# Fitting a helical minibinder to the loops of a WD-40 repeat protein

An aromatic, loop-rich surface poses two chemical problems at once. Its rings need nonpolar cover, while its exposed backbone groups need hydrogen-bond partners to replace the water that a binder pushes aside. The site here is such a surface, on a WD-40 repeat-containing protein from Nostocales, and the binder is a helical miniprotein of 93 residues.

Target sequence: MFKIYFPTNDLSTVVFSPNHQYVATASADKTARIWEFTNGKEITCMRHEGYVYSVAFSPDSKYLATASADKTARIWEVPSGREISRLTNNDIKTVVFSSDGKYLATTSNDGTVKVWLWRAEDLIQEACNHLTRNLTPEEWQQYLNDESYRT

Starting binder: SKEEIKKEIEELFDQILEILENNPGDTERAHALLERAMKLFEKVLEDKEVIYLIILQVRFFINMVYDASSEEEREELLELMEEFKEEALEAIN

Modelled complex:
């Protein structure tokens, strides 16, 4: 097993984007960072309020998911580091995207696994598929504000 | 052969170490040598993630040696790179 030495100490995990342009790191210093693979230089630093346990790229390499001791999983735009979504739940340990990128799976210390639709347009489409009528603006707002699913 | 390719990789790593020790500002040449080494690793290792980790680690050493603020830090980084070279070559087996 290789020891990995980084310019910033306290590394937890390393993952490569599927297109191999980017590397993401999770760190005990409460950050996830994105690095450019071809030159090893940091592009952005995404800060949490706790230890970052897990990072995962979406299959299209456009998004990064992070899981942290701050009880959030967050989704960030790559490589800008703009936070686009966050989930709050107890003891989130790991995060992965489904192979089609549509779902995010999170795991907790108690062994629970949760699967989420994380994009607003996918949440809207799912609501439409289960209804025989168009939703009112108020119903759309309720769906958009409830980003959590339980399976 | 696998042993011939391993020797070529070792020679490329030794050239990178020479740059880092004697002319660390020449990061472009060091990265270019590493790119050549990556292509050779692809011929002898099946696990692409191991290859990418090896390459990433050496890219970090190149940058850290360039950015080192003292001779003591630089010497420690060079020693770590030397140790890493031996681990990377052992992965070929």
């Amino acid at each position: 097993m290789f020891k990995i030495y980084f310019p910033t100490n306290d590394l937890s995990t390393v993952v490569f984007s599927p297109n191999h342009q980017y590397v993401a790191t999770a760190s005990a210093d409460k950050t996830a960072r994105i690095w450019e693979f071809t030159n090893g230089k940091e592009i952005t630093c995404m800060r949490h309020e706790g230890y970052v346990y897990s990072v995962a790229f979406s299959p299209d390499s456009k998004y990064l998911a992070t899981a942290s001791a701050d009880k959030t999983a967050r989704i960030w735009e790559v490589p800008s580091g703009r936070e686009i979504s966050r989930l709050t739940n107890n003891d989130i340990k790991t995060v992965v995207f489904s192979s089609d990128g549509k779902y995010l799976a999170t795991t907790s210390n108690d062994g629970t696994v949760k699967v989420w639709l994380w994009r607003a347009e996918d949440l809207i489409q799912e609501a439409c598929n289960h209804l025989t009528r168009n939703l009112t603006p108020e119903e759309w707002q309720q769906y958009l504000n409830d980003e959590s699913y339980r399976t | 052969s696998k042993e011939e390719i391993k020797k070529e990789i070792e020679e490329l790593f030794d050239q990178i170490l020479e740059i880092l020790e004697n002319n660390p500002g020449d990061t472009e040449r060091a990265h270019a040598l590493l790119e050549r080494a990556m292509k050779l690793f692809e011929k002898v290792l099946e696990d692409k993630e191991v290859i990418y980790l090896i390459i990433l680690q050496v890219r970090f050493f190149i940058n850290m040696v360039y950015d080192a603020s003292s001779e003591e830090e630089r010497e420690e980084l060079l020693e770590l790179m030397e140790e890493f070279k031996e681990e990377a070559l052992e992965a070929i087996n």

All the structures are predictions, and every verdict on binding is computed from them, with nothing measured.

The binder's helix 3 supplies most of the starting interface. Its Tyr52, Leu53, Ile55 and Leu56 cover a patch formed by the target's Phe16, His20, Val23 and Phe37. Further along, its Phe60 meets target Phe6, Pro7, Trp35 and Gly40, while its Gln57, Arg59 and Asn63 hydrogen-bond to the backbone of target loops. Helices 2 and 4 flank this strip.

In each trial, a script makes one or two substitutions in the running best, and the variant is compared with that design.

## Trial 1: F60W and F61K

Together, F60W and F61K are predicted to be very harmful. In the starting helix 3, Phe60 lies against target Phe6, Pro7, Trp35 and Gly40, and Phe61 against target Tyr5. The variant cannot be placed reliably on the target. Tryptophan may be too bulky, or lysine a poor replacement for a packing ring, but the two effects cannot be separated.

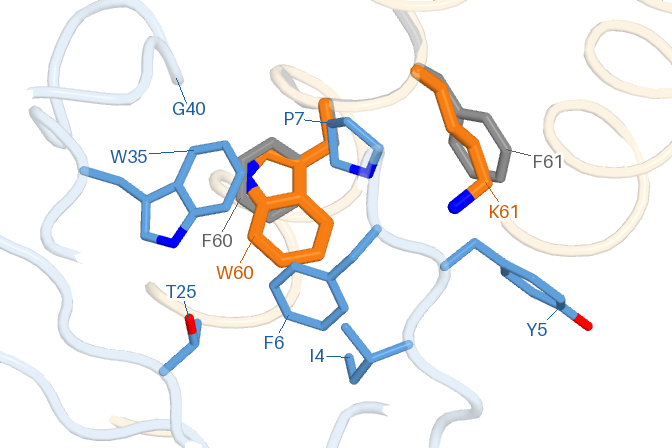
F60W and F61K near target Tyr5, Phe6, Pro7 and Trp35, overlaid on the earlier pose, with old side chains gray, new ones orange and target residues blue. Throughout, dashed lines are the polar contacts of just the one model drawn; the text counts only contacts that most of the models share.

## Trial 2: L56M

L56M ranks lower than the starting design. The binder's Leu56 sits mid-interface against target Phe16, Val23 and Phe37, and with methionine there is no dependable pose. Both residues are hydrophobic, so shape probably matters: compact, branched leucine may fit where a longer, more flexible chain does not.

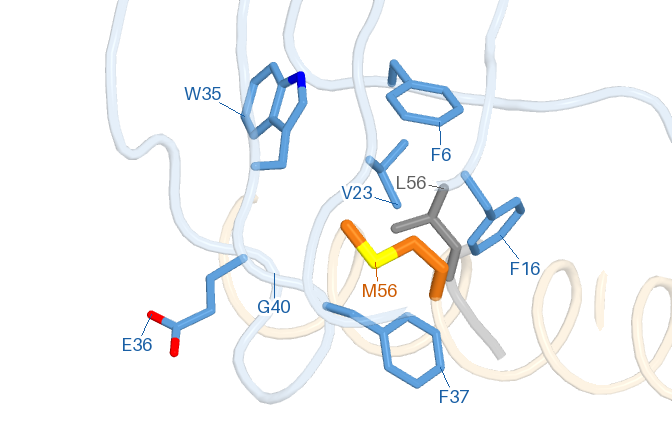
L56M among target Phe16, Val23 and Phe37.

## Trial 3: L53E and F60L

The combination of L53E and F60L is predicted to boost binding. On helix 3, Leu53 touches only target Phe16. Glu53 keeps that contact, reaches target Met1 and Ile4, and hydrogen-bonds to the backbone of target Phe2, so its carbon stem packs while its tip finds a polar partner. The smaller Leu60 gives up target Pro7 but retains Phe6, Trp35 and Gly40.

Elsewhere, binder Val50 gains target Met1 and binder Leu56 gains target Ile4, while the binder's His31, Met38 and Phe61 lose their packing contacts. This suggests a small shift toward the target's N-terminus, though neither substitution can claim the credit alone. Both are carried forward.

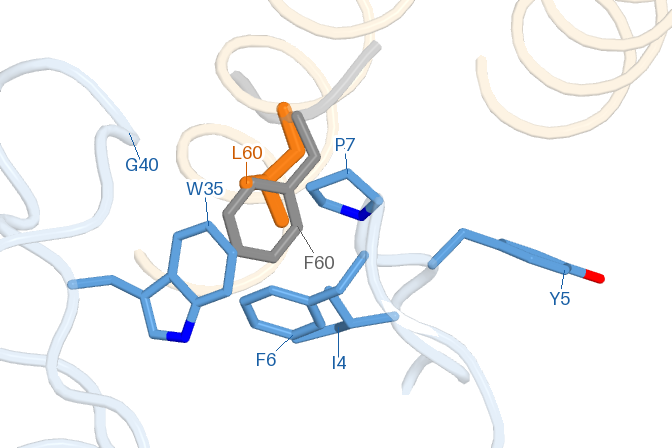
F60L beside target Phe6, Pro7, Trp35 and Gly40.

## Trial 4: H31I and Y52R

H31I with Y52R is expected to hurt badly. Binder His31, on helix 2, only grazes target Asn39 in the running best, whereas Tyr52 on helix 3 packs against target Phe16, His20 and Phe37. No convincing complex emerges for the variant. Trading a well-packed ring for a flexible cation is the likelier cause, though it is not tested alone.

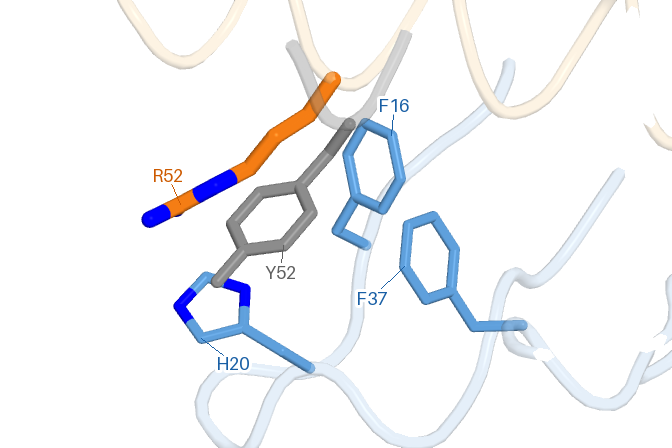
Y52R with target Phe16, His20 and Phe37.

## Trial 5: L60Q

L60Q is predicted to diminish binding. The binder's Gln60 still touches target Phe6 and adds a hydrogen bond to the backbone of target Gly40, but it loses leucine's packing against Trp35 and Gly40. Binder Glu53 also loses its bond to target Phe2 and its contact with Ile4, although binder Leu56 and Phe61 pick up target Phe6 and Tyr5, respectively. The new hydrogen bond apparently does not repay the lost nonpolar fit.

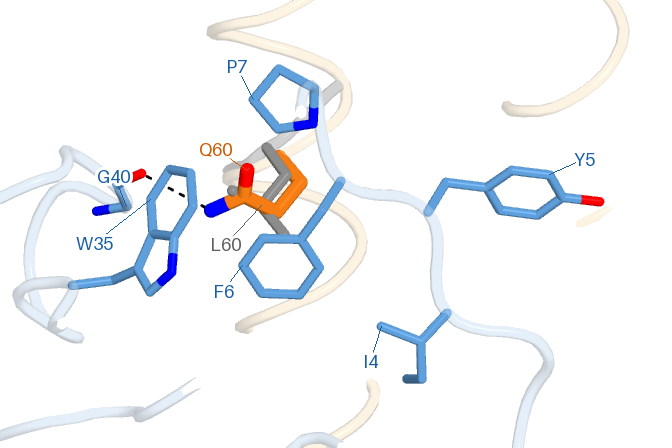
L60Q near target Phe6, Trp35 and Gly40.

## Trial 6: F61Y and E87D

Two conservative substitutions, F61Y and E87D, rank far lower. Beforehand, Phe61 on binder helix 3 just brushes target Tyr5, and Glu87 on helix 4 just brushes target Phe2. Afterward, the binding mode is uncertain. Such light contacts do not explain so large a loss from an added hydroxyl and a shortened acid.

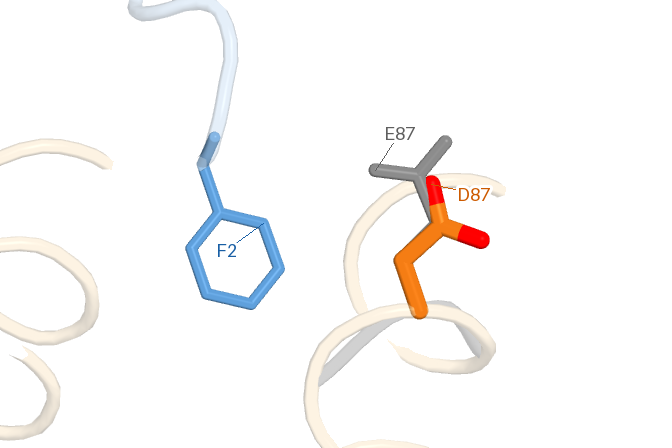
E87D near target Phe2, with the variant overlaid on the earlier pose.

## Trial 7: E49R

On its own, E49R is predicted to be very harmful. Glu49, on binder helix 3, hydrogen-bonds to target His20, and the arginine variant finds no trustworthy pose. A carboxylate can accept a hydrogen bond from histidine, while arginine is a longer donor of opposite charge. The loss of that pairing is a plausible explanation.

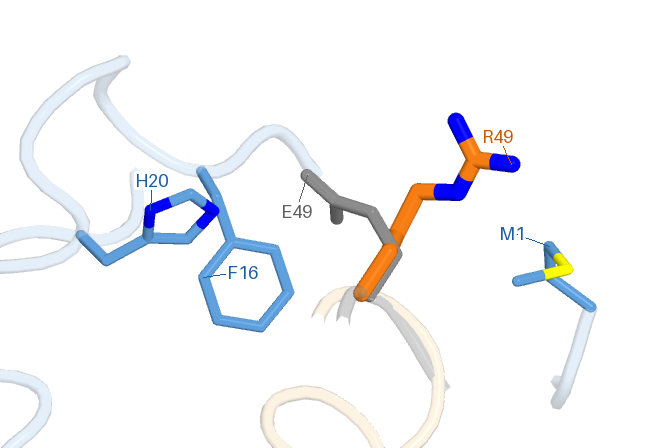
E49R near target Met1, Phe16 and His20, superimposed on the earlier pose.

## Trial 8: L34A

L34A is expected to help. Neither leucine nor alanine at this helix 2 position makes lasting contact with the target. However, binder His31 regains its packing on target Asn39, and binder Met38 returns to target Phe37. Removing bulk between these neighbors may let the helix settle closer to the target loop. Ala34 joins the running best.

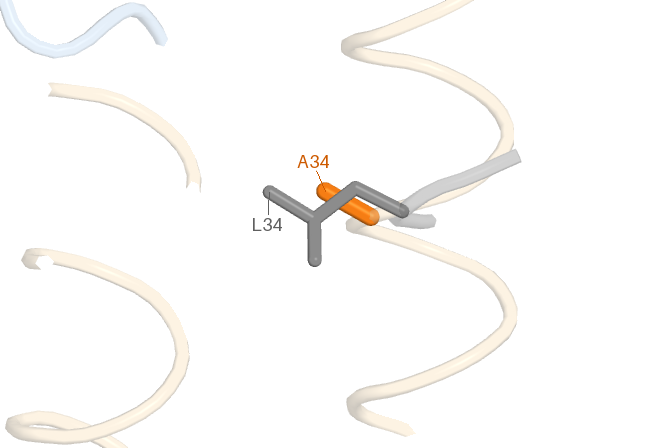
L34A, with no target residue close enough to be drawn.

## Trial 9: E53D and L60K

E53D and L60K together are predicted to diminish binding sharply. In the running best, binder Glu53 packs on target Met1 and Ile4 and bonds to the Phe2 backbone, while binder Leu60 covers target Phe6, Trp35 and Gly40. The variant has no credible docked position. Aspartate may be too short to reach the backbone, and lysine would bring a charge into an aromatic patch. Either could be responsible.

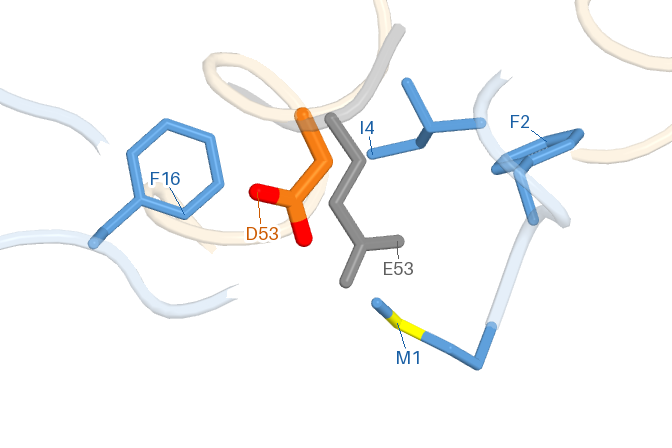
E53D near target Met1, Phe2, Ile4 and Phe16, overlaid on the earlier pose.

## Trial 10: F13L

F13L is predicted to be harmless, ranking about level with the running best. Position 13 lies on binder helix 1, where neither side chain engages the target, and leucine preserves the hydrophobic character. With no gain, Phe13 stays.

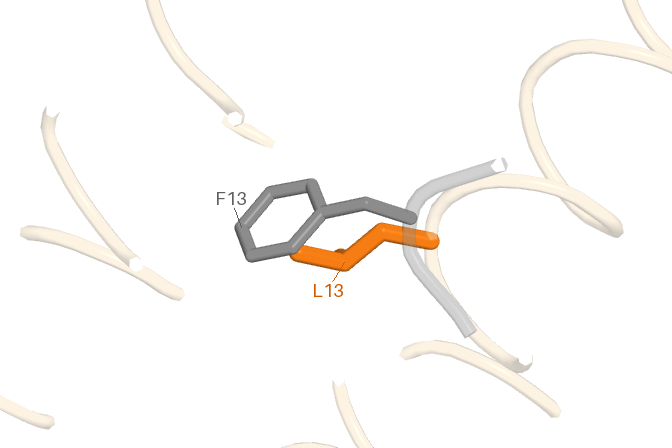
F13L, with no target residue near enough to show.

## Trial 11: L56R and E87R

A pair of arginines, L56R and E87R, ranks far below the running best. Binder Leu56 is surrounded by target Ile4, Phe16, Val23 and Phe37, and binder Glu87 rests on target Phe2. The variant's placement is unreliable. Burying a charge at position 56 is a likely problem, given that even methionine ranks lower there, but the charge reversal at 87 may contribute.

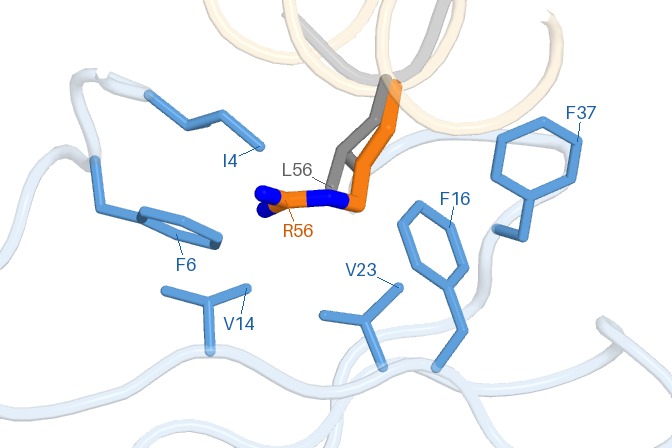
L56R among target Ile4, Phe16, Val23 and Phe37, shown on the earlier pose.

## Trial 12: H31E and A91I

H31E combined with A91I is expected to hurt considerably. On binder helix 2, histidine's packing against target Asn39 gives way to a glancing contact between glutamate and target Thr38. On helix 4, isoleucine packs against target Phe2, which alanine hardly reaches. The added hydrophobic contact does not secure a better result, and these modest changes leave the size of the loss unexplained.

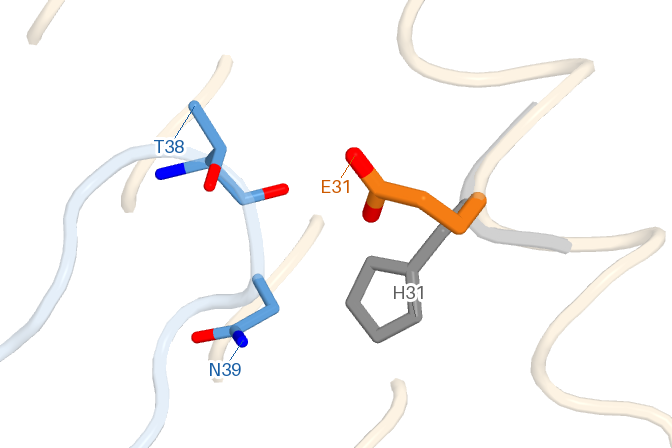
H31E beside target Thr38 and Asn39.

## Trial 13: E42F and L80K

With E42F and L80K, the design ranks higher. Position 42, on binder helix 2, stays clear of the target as either residue. On helix 4, Leu80 has no persistent target contact in the running best, but Lys80 packs against target Tyr5. Lysine's long carbon chain can lie along a ring while its charge stays in water. That may account for the gain, although an indirect effect of Phe42 is also possible. Both substitutions are kept.

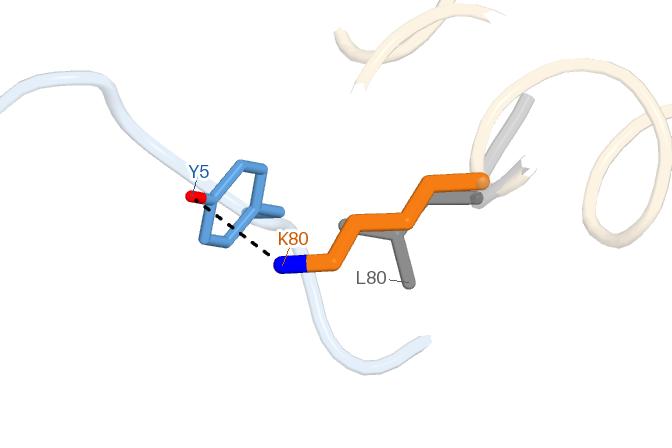
L80K next to target Tyr5.

## Trial 14: E8R and H31N

E8R with H31N is predicted to leave binding about the same. Position 8, on binder helix 1, has no regular target partner before or after. Binder His31 now both packs on target Asn39 and hydrogen-bonds to its backbone, whereas Asn31 only skims target Thr38 and Asn39. The lighter contact carries no evident cost, but the pair is not adopted.

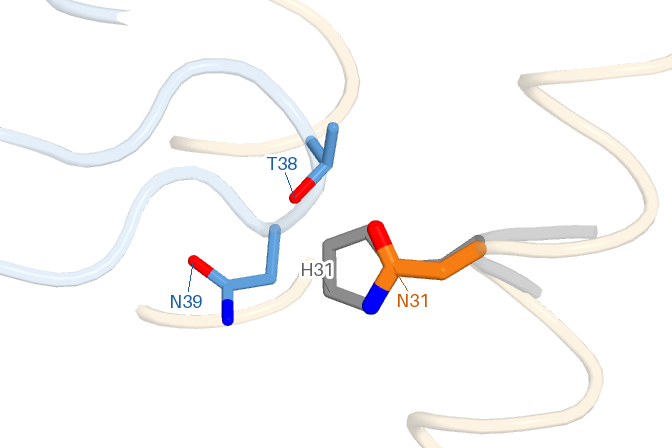
H31N near target Thr38 and Asn39.

## Trial 15: H31N

Alone, H31N is also predicted to be harmless. Binder Asn31 again exchanges histidine's packing and hydrogen bond for faint contact with target Thr38 and Asn39. This suggests that the bond is dispensable and that E8R was not masking a penalty. The running best retains His31.

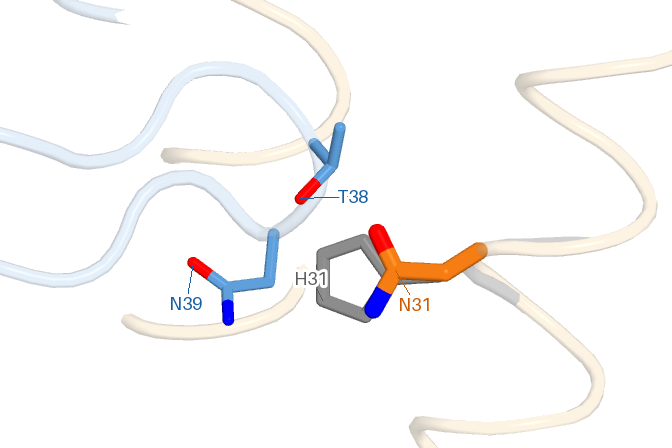
The single substitution H31N beside target Thr38 and Asn39.

## Trial 16: E49R and Y52K

E49R paired with Y52K is predicted to be strongly harmful. Binder Arg49 loses glutamate's bond to target His20, instead packing on target Met1 and bonding to the Val14 backbone. Binder Lys52 touches target Phe16, His20 and Phe37, just as tyrosine does, though probably with a poorer fit. Meanwhile, binder Leu60 loses target Gly40 and binder Lys80 loses target Tyr5. Since E49R alone ranked far lower in an earlier design, the share due to Y52K is unclear.

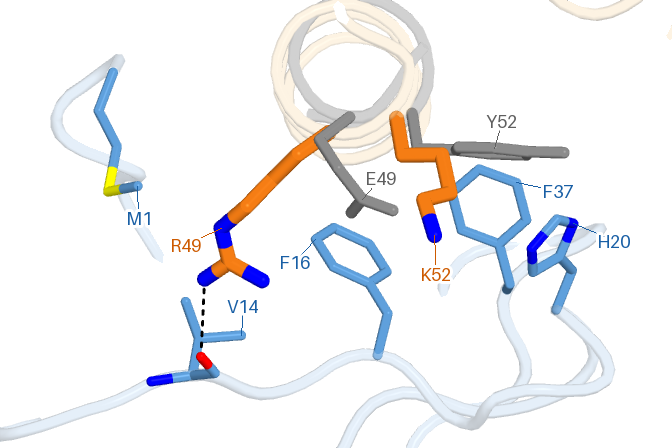
E49R and Y52K with target Met1, Val14, Phe16, His20 and Phe37.

## Trial 17: R59A and L60F

R59A and L60F rank much lower together. Arg59, on binder helix 3, hydrogen-bonds to the backbone of target Phe37 and Thr38 and packs on Thr38 and Asn39, while binder Leu60 covers target Phe6, Trp35 and Gly40. The variant yields no well-defined complex. Phenylalanine was accommodated at position 60 in the starting design, so suspicion falls mainly on alanine, which cannot replace arginine's bonds.

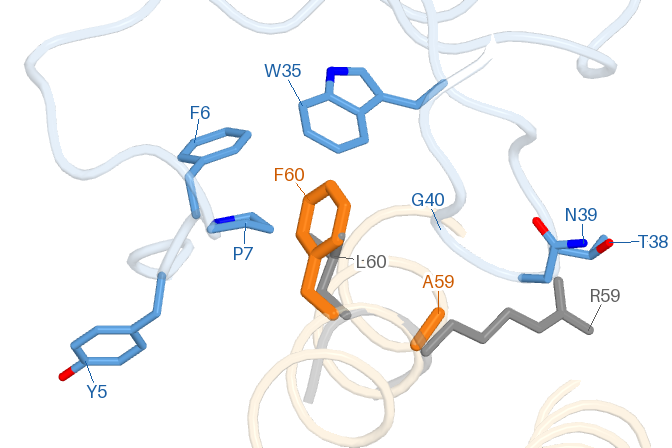
R59A and L60F near target Phe6, Trp35, Thr38, Asn39 and Gly40.

## The resulting design

The overall best is the design from trial 13, carrying L34A, E42F, L53E, F60L and L80K. It ranks far higher than the start, and its interface is predicted with confidence.

Final binder: SKEEIKKEIEELFDQILEILENNPGDTERAHALAERAMKLFFKVLEDKEVIYEIILQVRLFINMVYDASSEEEREELLEKMEEFKEEALEAIN

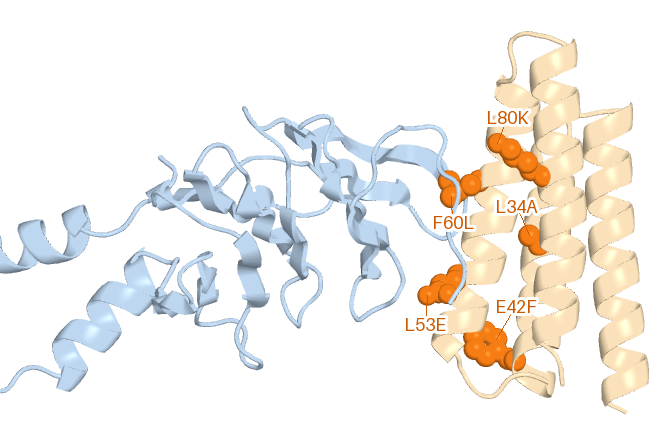
The final complex, with the target pale blue, the binder pale orange and side chains that differ from the start as orange spheres.

## What this target wants from a binder

The predictions favor a helix with a fitted nonpolar center. Binder Leu56 covers target Ile4, Phe16, Val23 and Phe37, and binder Leu60 covers target Phe6, Trp35 and Gly40, with leucine preferred over methionine at 56 and over glutamine at 60. The binder's Tyr52 adds a ring against target Phe16, His20 and Phe37, while its Val50, Ile54 and Phe84 gather around target Phe2.

Around that center, the favored design uses polar side chains that reach specific partners. Binder Glu49 pairs with target His20, and binder Glu53, Gln57, Arg59 and Asn63 bond to loop backbone, although Gln57 and Asn63 are never varied. At the edges, the predictions favor a small alanine at binder position 34, accept histidine or asparagine at 31, and support Lys80 against target Tyr5, at least alongside Phe42.

The clearest things to avoid are arginine at binder position 49 and swaps that disturb the fit of the central leucines. On the weaker evidence of paired substitutions, the predictions also disfavor positive charges at 52, 56 or 60 and shorter side chains at 53 or 59.